The target was a flavodoxin from Solimonas.

Target sequence: MKKQLVVFYSRTGATRRLAHRLAERLDADVEEIFELHPRRGILRCVFDALSGHEPDIAAPLFKASDYERVIVGSPVWAGRVASPVRSYLVAYSETFREVSFFCTCYRHGFSAFADMASLCDRLPRATLMVLASATDVGASVALDGFVRQLASARR

Starting minibinder sequence: MKITLEEFREYLRRYYEMRRNGASEEELRALLEEWERKVFGPDDEEEDDEERVRRVQELAEELENF

Computed backbone of the complex, before any changes:
């Protein structure tokens, strides 16, 4: 049983950078979600997120059922989870043992974690929201806090 | 940004209808590229992708509060 898998989608790289910084701290395997028919326009991405669209995605390279913990990262679009992350969770979350979430956003994403939890039919062990405006130091502090939350014993 | 909140809402409504009526991915791509040109307009040519994301997300948040 492997320990940790970080799964994420990123359009412009902000979520990708955060995912890799997190995976480095956790010594986790990393899976990037890729759409089979990538969309380029920002309006399309937002409208798909609002409509709950589930695009076709490439088959993952890692099998999530092999991991004790899966950590799923998404940008927030219009308060919602990005549609490629929706597709991944619909297809593979049934086998997750423990799940946690992180998001990148312009403003606080008040529905994205609820979207993700509902799609997994599970409560996350930990969540992290990082603002797009966060400094490198601020993002590092937030990541360290998230890692401590993941490592903490339940009481 | 060249469009009003009401025009943005109308685009979203039409998008929902197109999806519901089985529009192909190619049809959606072509039309939404056209809509993005109207939303941003020629004056926004120098704007980077992160700024466009921010502006569209602000408009969508206004719609949720409207």
């Amino acid at each position: 049983m492997k320990k940790q898998l970080v799964v994420f989608y990123s359009r412009t790289g902000a979520t990708r950078r955060l995912a890799h910084r997190l995976a480095e701290r956790l010594d986790a395997d990393v899976e990037e979600i890729f759409e089979l028919h990538p969309r380029r326009g920002i309006l399309r991405c937002v409208f798909d997120a609002l409509s709950g669209h589930e695009p076709d995605i490439a088959a993952p390279l890692f099998k999530a059922s092999d991991y004790e913990r899966v950590i799923v990262g998404s940008p927030v679009w219009a308060g919602r989870v990005a549609s490629p992350v929706r597709s991944y969770l619909v297809a593979y979350s049934e086998t997750f043992r423990e799940v946690s979430f992180f998001c990148t956003c312009y403003r606080h994403g008040f529905s994205a974690f609820a979207d993700m939890a509902s799609l997994c039919d599970r409560l996350p062990r930990a969540t992290l929201m990082v603002l797009a405006s966060a400094t490198d130091v601020g993002a590092s502090v937030a990541l360290d806090g998230f890692v401590r939350q993941l490592a903490s014993a339940r009481r | 940004m060249k469009i009003t909140l009401e025009e943005f809402r109308e685009y979203l409504r039409r998008y929902y209808e197109m999806r519901r009526n089985g529009a192909s991915e190619e049809e959606l791509r072509a039309l939404l590229e056209e809509w993005e040109r109207k939303v941003f307009g020629p004056d926004d040519e120098e704007e980077d992708d992160e700024e466009r994301v921010r502006r569209v997300q602000e408009l969508a948040e206004e719609l949720e509060n409207f």

All structures and binding outcomes described here came from computational prediction, and none was measured.

The first step changed Tyr11 to Glu and Tyr16 to Gly in the binder's first helix, and predicted affinity fell. Tyr11 had rested against the target's Phe47, while Tyr16 had touched its Ser51 and hydrogen-bonded to its Leu50 backbone. The variant could not be placed reliably, perhaps because it lost two rings and glycine tends to destabilize helices. The starting sequence remained the working design.

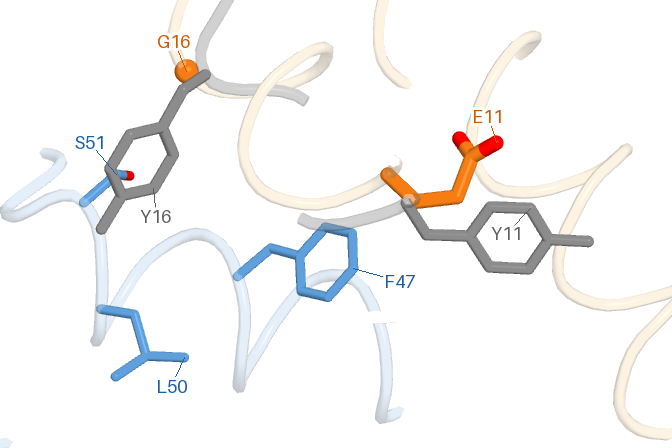
Tyr11 to Glu and Tyr16 to Gly near the target's Phe47, Leu50 and Ser51, with old side chains gray, new ones orange and target residues blue. In every panel, a dashed line is a polar contact in that particular model; some don't hold up in repeat predictions, and the text doesn't count them.

Glu25 to Tyr in the second helix, with Glu50 to Asn in the fourth, was predicted to be severely damaging and was dropped. Glu25 had formed a salt bridge with the target's Arg44, whereas Glu50 had only grazed its Thr12. No dependable binding arrangement emerged, and the lost salt bridge seemed the likelier cause.

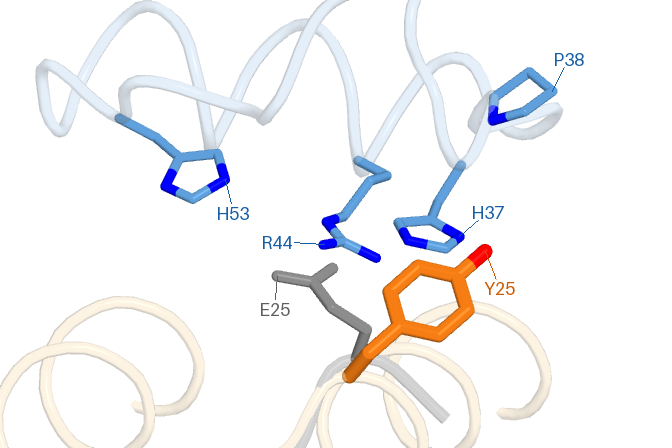
Glu25 to Tyr, overlaid on the earlier pose, with the target's His37, Pro38, Arg44 and His53.

With Leu12 to Tyr and Gln57 to Asp, predicted affinity rose, giving a new working design. In the first helix, Tyr12 kept leucine's contacts with the target's Phe47 and Leu50 and also reached Ser51, hydrogen-bonding to its backbone. In the fourth, Asp57 stayed against the target's Trp77, but its backbone hydrogen-bond partner on the target was now Ala78 instead of Val76. Either substitution could have contributed.

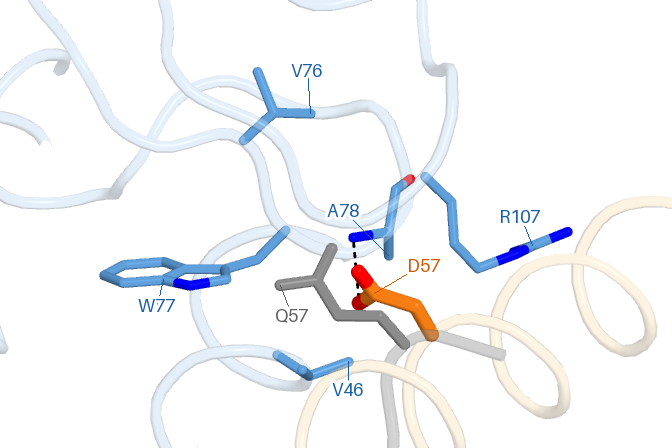
Gln57 to Asp among the target's Val46, Val76, Trp77, Ala78 and Arg107.

Returning Tyr12 to Leu while changing Val53 to Ala gave a variant expected to be a weaker binder. Leu12 touched only the target's Phe47, giving up Leu50 and Ser51. In the fourth helix, Ala53 still met the target's Ile42 and Tyr106, though the binder's Val56 lost contact with Ile42. Smaller side chains probably filled the interface less well, so Tyr12 and Val53 stayed.

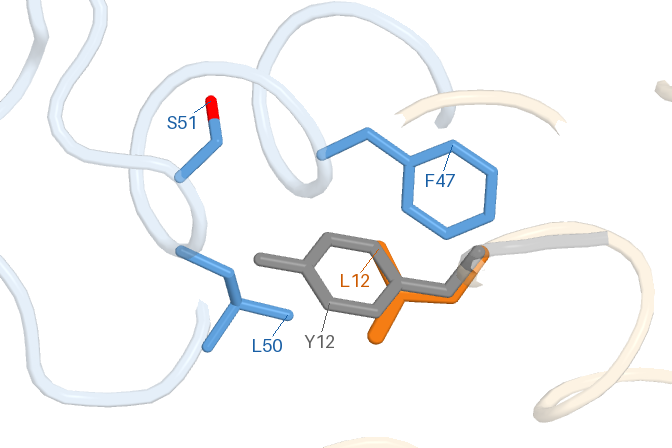
Tyr12 to Leu beside the target's Phe47, Leu50 and Ser51.

Asp49 to Glu and Val53 to Phe, both in the fourth helix, were together predicted to be advantageous and were adopted. The longer Glu49 preserved the salt bridge to the target's Arg11 and added contact with its Ile42. Where valine had met the target's Ile42 and Tyr106, Phe53 also reached Arg11, Cys45, Val46 and Trp77. The ring appeared to fill a largely hydrophobic pocket, although its effect was not separated from that of Glu49.

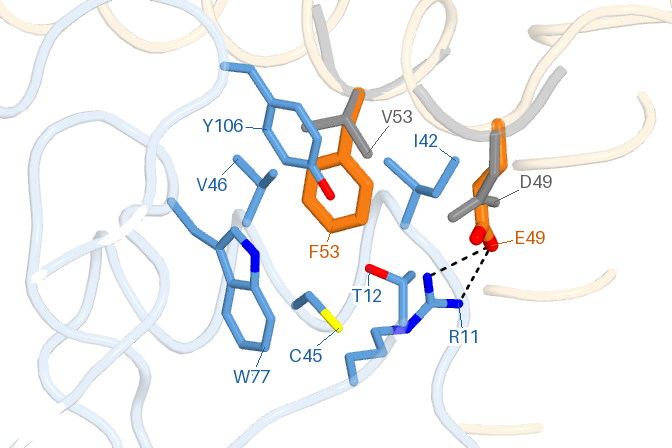
Val53 to Phe and Asp49 to Glu with the target's Arg11, Thr12, Ile42, Cys45, Val46, Trp77 and Tyr106.

The next step combined Tyr15 to Lys with Glu64 to Arg, and predicted affinity fell sharply. Tyr15, in the first helix, had lain against the target's Arg44 and Phe47 and hydrogen-bonded to its Arg44 and Asp48. Glu64, in the fourth, had touched the target's Leu50 and paired with its Arg80. Both substitutions put positive charge near target arginines, which may explain why the modelled complex became unreliable. Neither was kept.

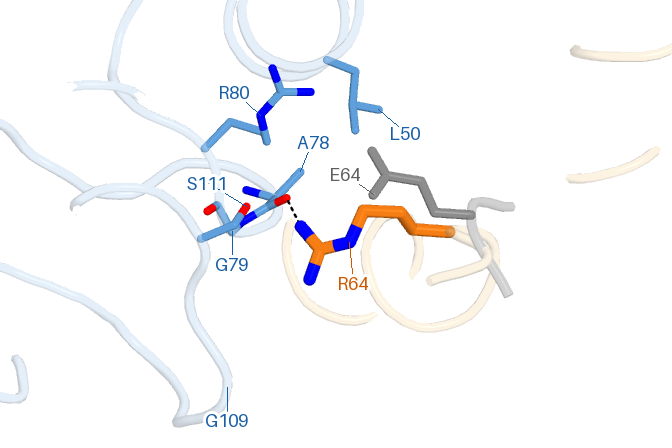
Glu64 to Arg near the target's Leu50, Ala78, Gly79, Arg80, Gly109 and Ser111.

Tyr11 to Phe with Glu49 to Gln was inferior by the score and was set aside. Phe11 met the target's Phe47 just as tyrosine had. Neutral Gln49, however, lost the salt bridge to the target's Arg11 and only brushed its Ile42, while the binder's Leu32 lost contact with the target's Leu43. The contacts pointed to the missing charge as the more probable cause.

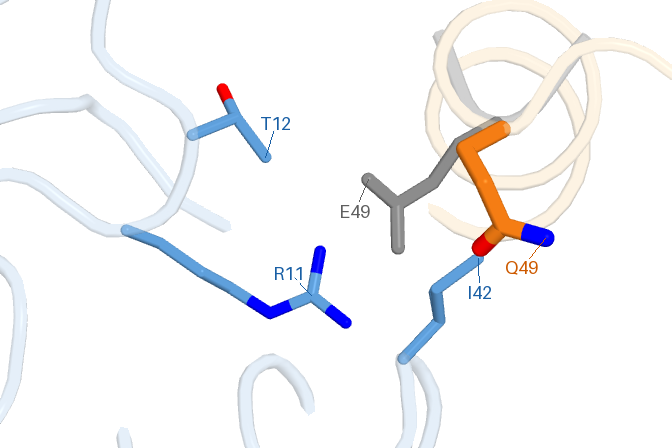
Glu49 to Gln beside the target's Arg11, Thr12 and Ile42.

Changing Glu36 to Arg and Glu50 to Gln was predicted to be highly damaging, leaving the working design unchanged. In the second helix, Glu36 had sat against the target's Gly41 and Leu43 and hydrogen-bonded to the backbone of its Ile42 and Leu43. Glu50 had touched the target's Tyr106. The variant's placement was uncertain. A carboxylate can accept hydrogen bonds from exposed backbone amides at the start of a helix, a role arginine probably could not fill.

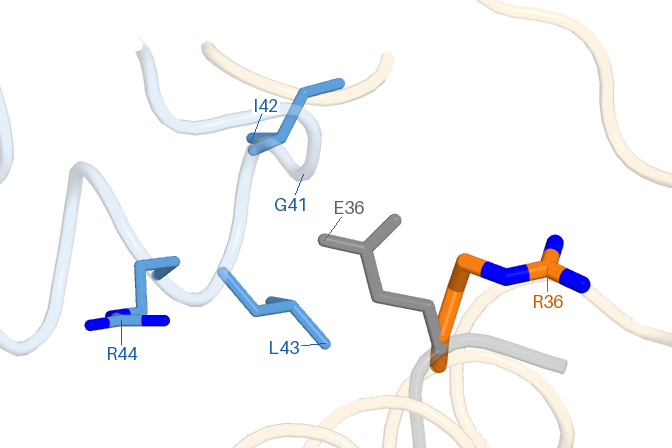
Glu36 to Arg next to the target's Gly41, Ile42, Leu43 and Arg44.

After Arg29 to Lys and Phe53 to His, the design was expected to be a much weaker binder, and both were discarded. Arg29, in the second helix, had only skimmed the target's Arg44, but Phe53 had occupied the pocket around the target's Ile42, Val46 and Trp77. Neither replacement held a consistent contact. The binder shifted, separating its Tyr12 from the target's Ser51 and its Leu28 from the target's Arg44. Histidine was plausibly too polar for the pocket.

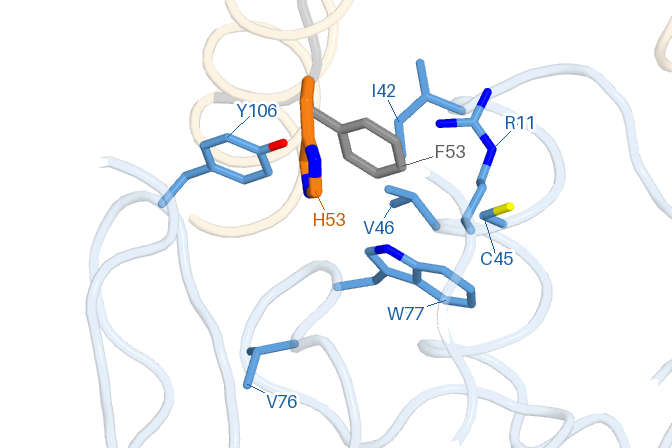
Phe53 to His among the target's Arg11, Ile42, Cys45, Val46, Val76, Trp77 and Tyr106.

Arg54 to Leu and Glu64 to Asp, in the fourth helix, were predicted to be tolerated, with no clear gain, and were not carried forward. Leu54 kept arginine's contact with the target's Arg107 and added its Tyr106. The shorter Asp64 reached neither Leu50 nor Arg80 of the target. Either the effects offset each other or these contacts mattered little.

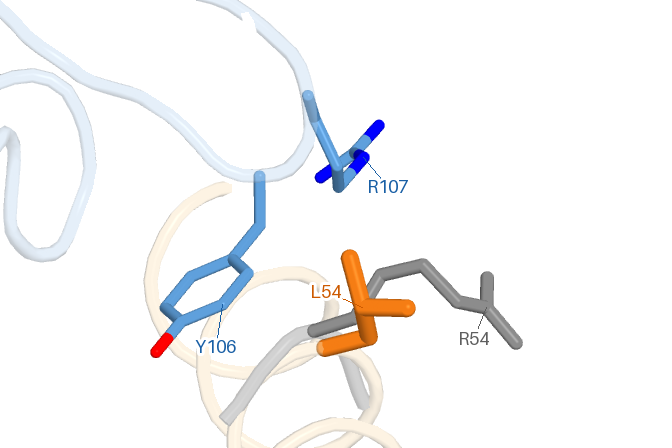
Arg54 to Leu beside the target's Tyr106 and Arg107.

Pairing Tyr11 to Phe with Glu25 to Lys made predicted affinity fall steeply, and the pair was rejected. The complex could not be modelled with any certainty. Phe11 had preserved contact with the target's Phe47 in an earlier step, so suspicion fell on Lys25, which replaced a salt bridge to the target's Arg44 with a like charge.

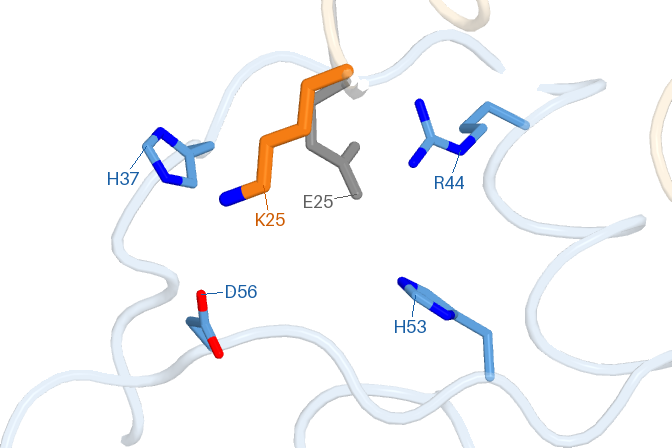
Glu25 to Lys, overlaid on the earlier pose, with the target's His37, Arg44, His53 and Asp56.

Tyr12 to Asn together with Tyr15 to Ala was inferior by the score, so both tyrosines remained. Asn12 lost the target's Ser51 and scarcely reached its Phe47 and Leu50. Ala15 still touched Phe47 but could not make tyrosine's hydrogen bonds to the target's Arg44 and Asp48. The binder's Tyr16 and Arg19 picked up contact with Phe47 as its Phe8 and Tyr11 lost theirs, a rearrangement that apparently did not make up for the missing rings.

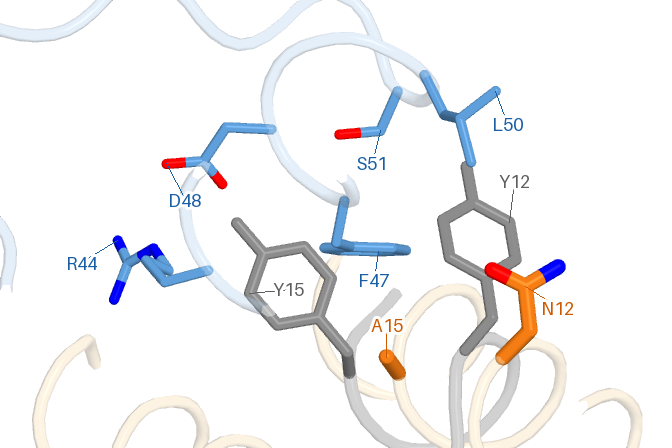
Tyr15 to Ala and Tyr12 to Asn facing the target's Arg44, Phe47, Asp48, Leu50 and Ser51.

The single substitution Glu64 to Trp raised predicted affinity and entered the working design. Trp64 gave up the salt bridge with the target's Arg80 but stayed against its Leu50, where a broad ring probably offered better hydrophobic cover. Farther along the same helix, the binder's Glu49 and Phe53 gained contact with the target's Thr12, and Asp57 with its Tyr106, suggesting that the helix had seated more closely.

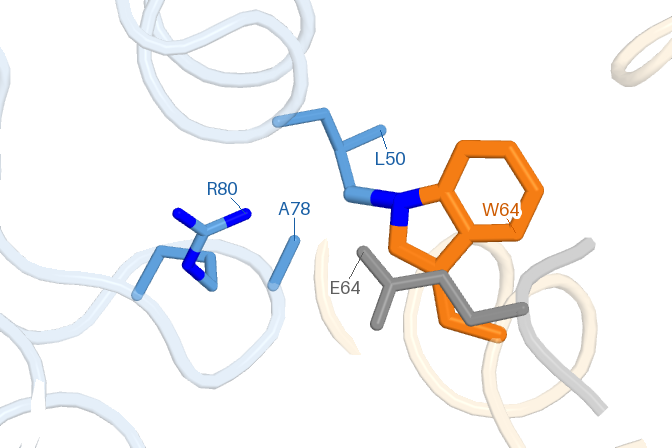
Glu64 to Trp near the target's Leu50, Ala78 and Arg80.

Tyr16 to Val with Glu25 to Asp was predicted to be damaging and was not retained. Val16 made only marginal contact with the target's Ser51, which tyrosine had leaned on, while Asp25 maintained the salt bridge to its Arg44. New contacts of the binder's Tyr15 and Val56, with the target's Asp48 and Leu43 respectively, did not appear to compensate.

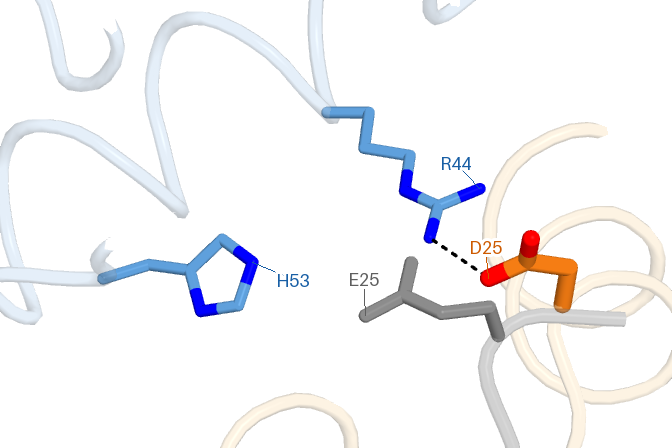
Glu25 to Asp beside the target's Arg44 and His53.

Arg52 to Gln and Arg54 to Glu, in the fourth helix, left predicted affinity about level, and the working design stood. As the arginines had, Gln52 touched the target's Ile42 and Glu54 its Tyr106. These contacts seemed to depend little on charge.

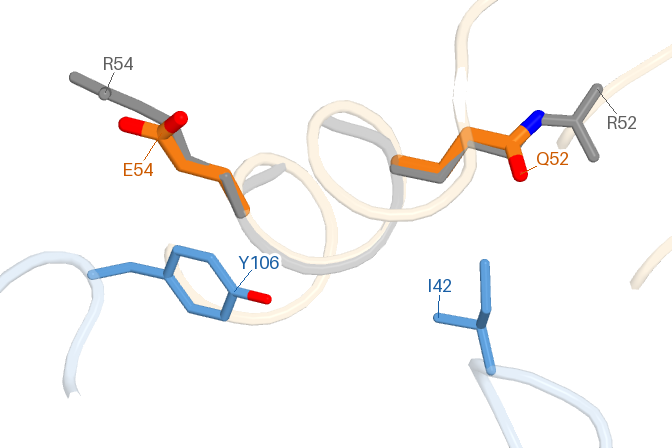
Arg52 to Gln and Arg54 to Glu with the target's Ile42 and Tyr106.

Glu25 to Asp, made alone, yielded a design expected to be a weaker binder, and glutamate was kept. The salt bridge to the target's Arg44 survived, but the binder's Leu28, Trp35 and Glu50 lost contact with the target's Arg44, Leu43 and Tyr106, respectively. Pairing through a shorter side chain may have pulled the interface out of alignment. Charge alone was evidently not enough here.

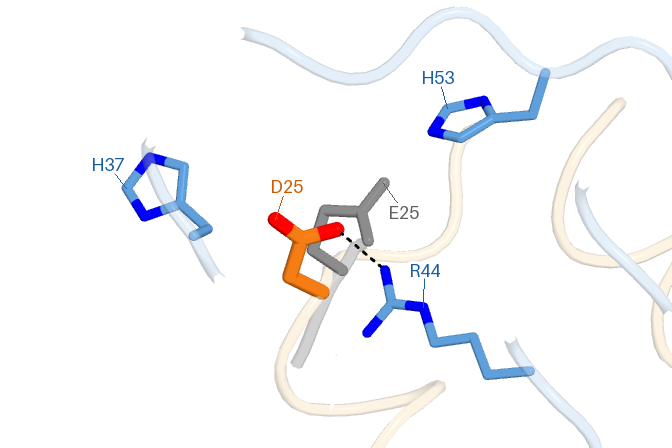
Glu25 to Asp with the target's His37, Arg44 and His53.

Arg52 to Gln with Leu63 to Ala, both in the fourth helix, was superior by the score and became the working design. Gln52 touched the target's Ile42 as arginine had, and position 63 made no lasting target contact before or after, so local contacts did not explain the gain. Elsewhere, the binder's Phe66 settled against the target's Ala78 and Gly79, and Tyr15 gained a hydrogen bond to its Ser51. Tyr15 also drew away from the target's Arg44, and Glu49 from its Thr12.

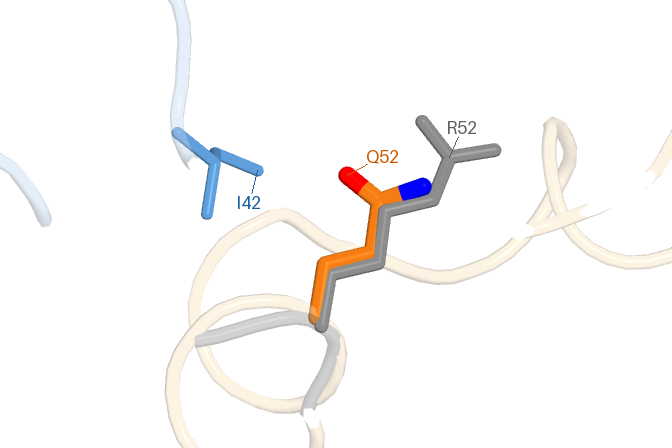
Arg52 to Gln beside the target's Ile42.

This design was the best overall, far superior to the start by the score and with a confidently predicted interface. It carried Leu12 to Tyr, Asp49 to Glu, Arg52 to Gln, Val53 to Phe, Gln57 to Asp, Leu63 to Ala and Glu64 to Trp.

Final minibinder sequence: MKITLEEFREYYRRYYEMRRNGASEEELRALLEEWERKVFGPDDEEEDEEEQFRRVDELAEEAWNF

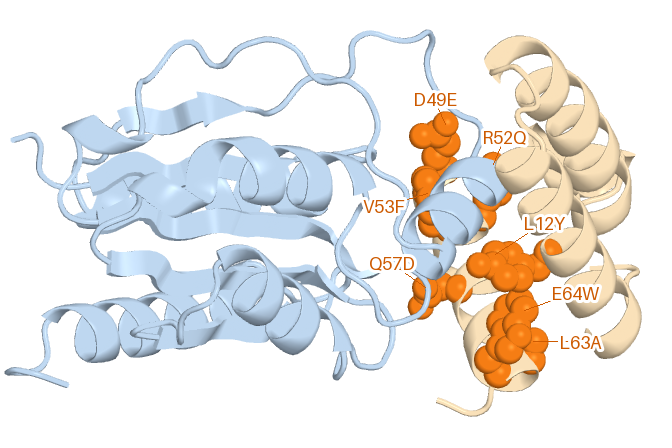
The whole final complex, with the target pale blue, the binder pale orange and side chains that differ from the start as orange spheres.

Against this target, the predictions favored large hydrophobic and aromatic side chains around the helix bearing its Ile42, Leu43, Val46, Phe47 and Leu50. The binder's Phe8, Tyr11, Leu32 and Trp35 covered one face, with Tyr12 and Tyr15 adding hydrogen bonds along the edge. Phe53 filled the pocket between that helix and the target's Trp77 and Tyr106, and Trp64, the only gain traced to a single substitution, lay against its Leu50.

Around this core, the predictions favored acidic binder residues: Glu25 for the target's Arg44, Glu49 for its Arg11, and Glu36 and Asp57 for its exposed backbone. Binder positions 52 and 54 appeared permissive. The changes to avoid, mostly inferred from paired substitutions, were shrinking the tyrosines of the first helix, placing a small or polar residue at 53, neutralizing 49, and introducing positive charge at 15, 25, 36 or 64. At position 25, even shortening glutamate to aspartate lowered predicted affinity.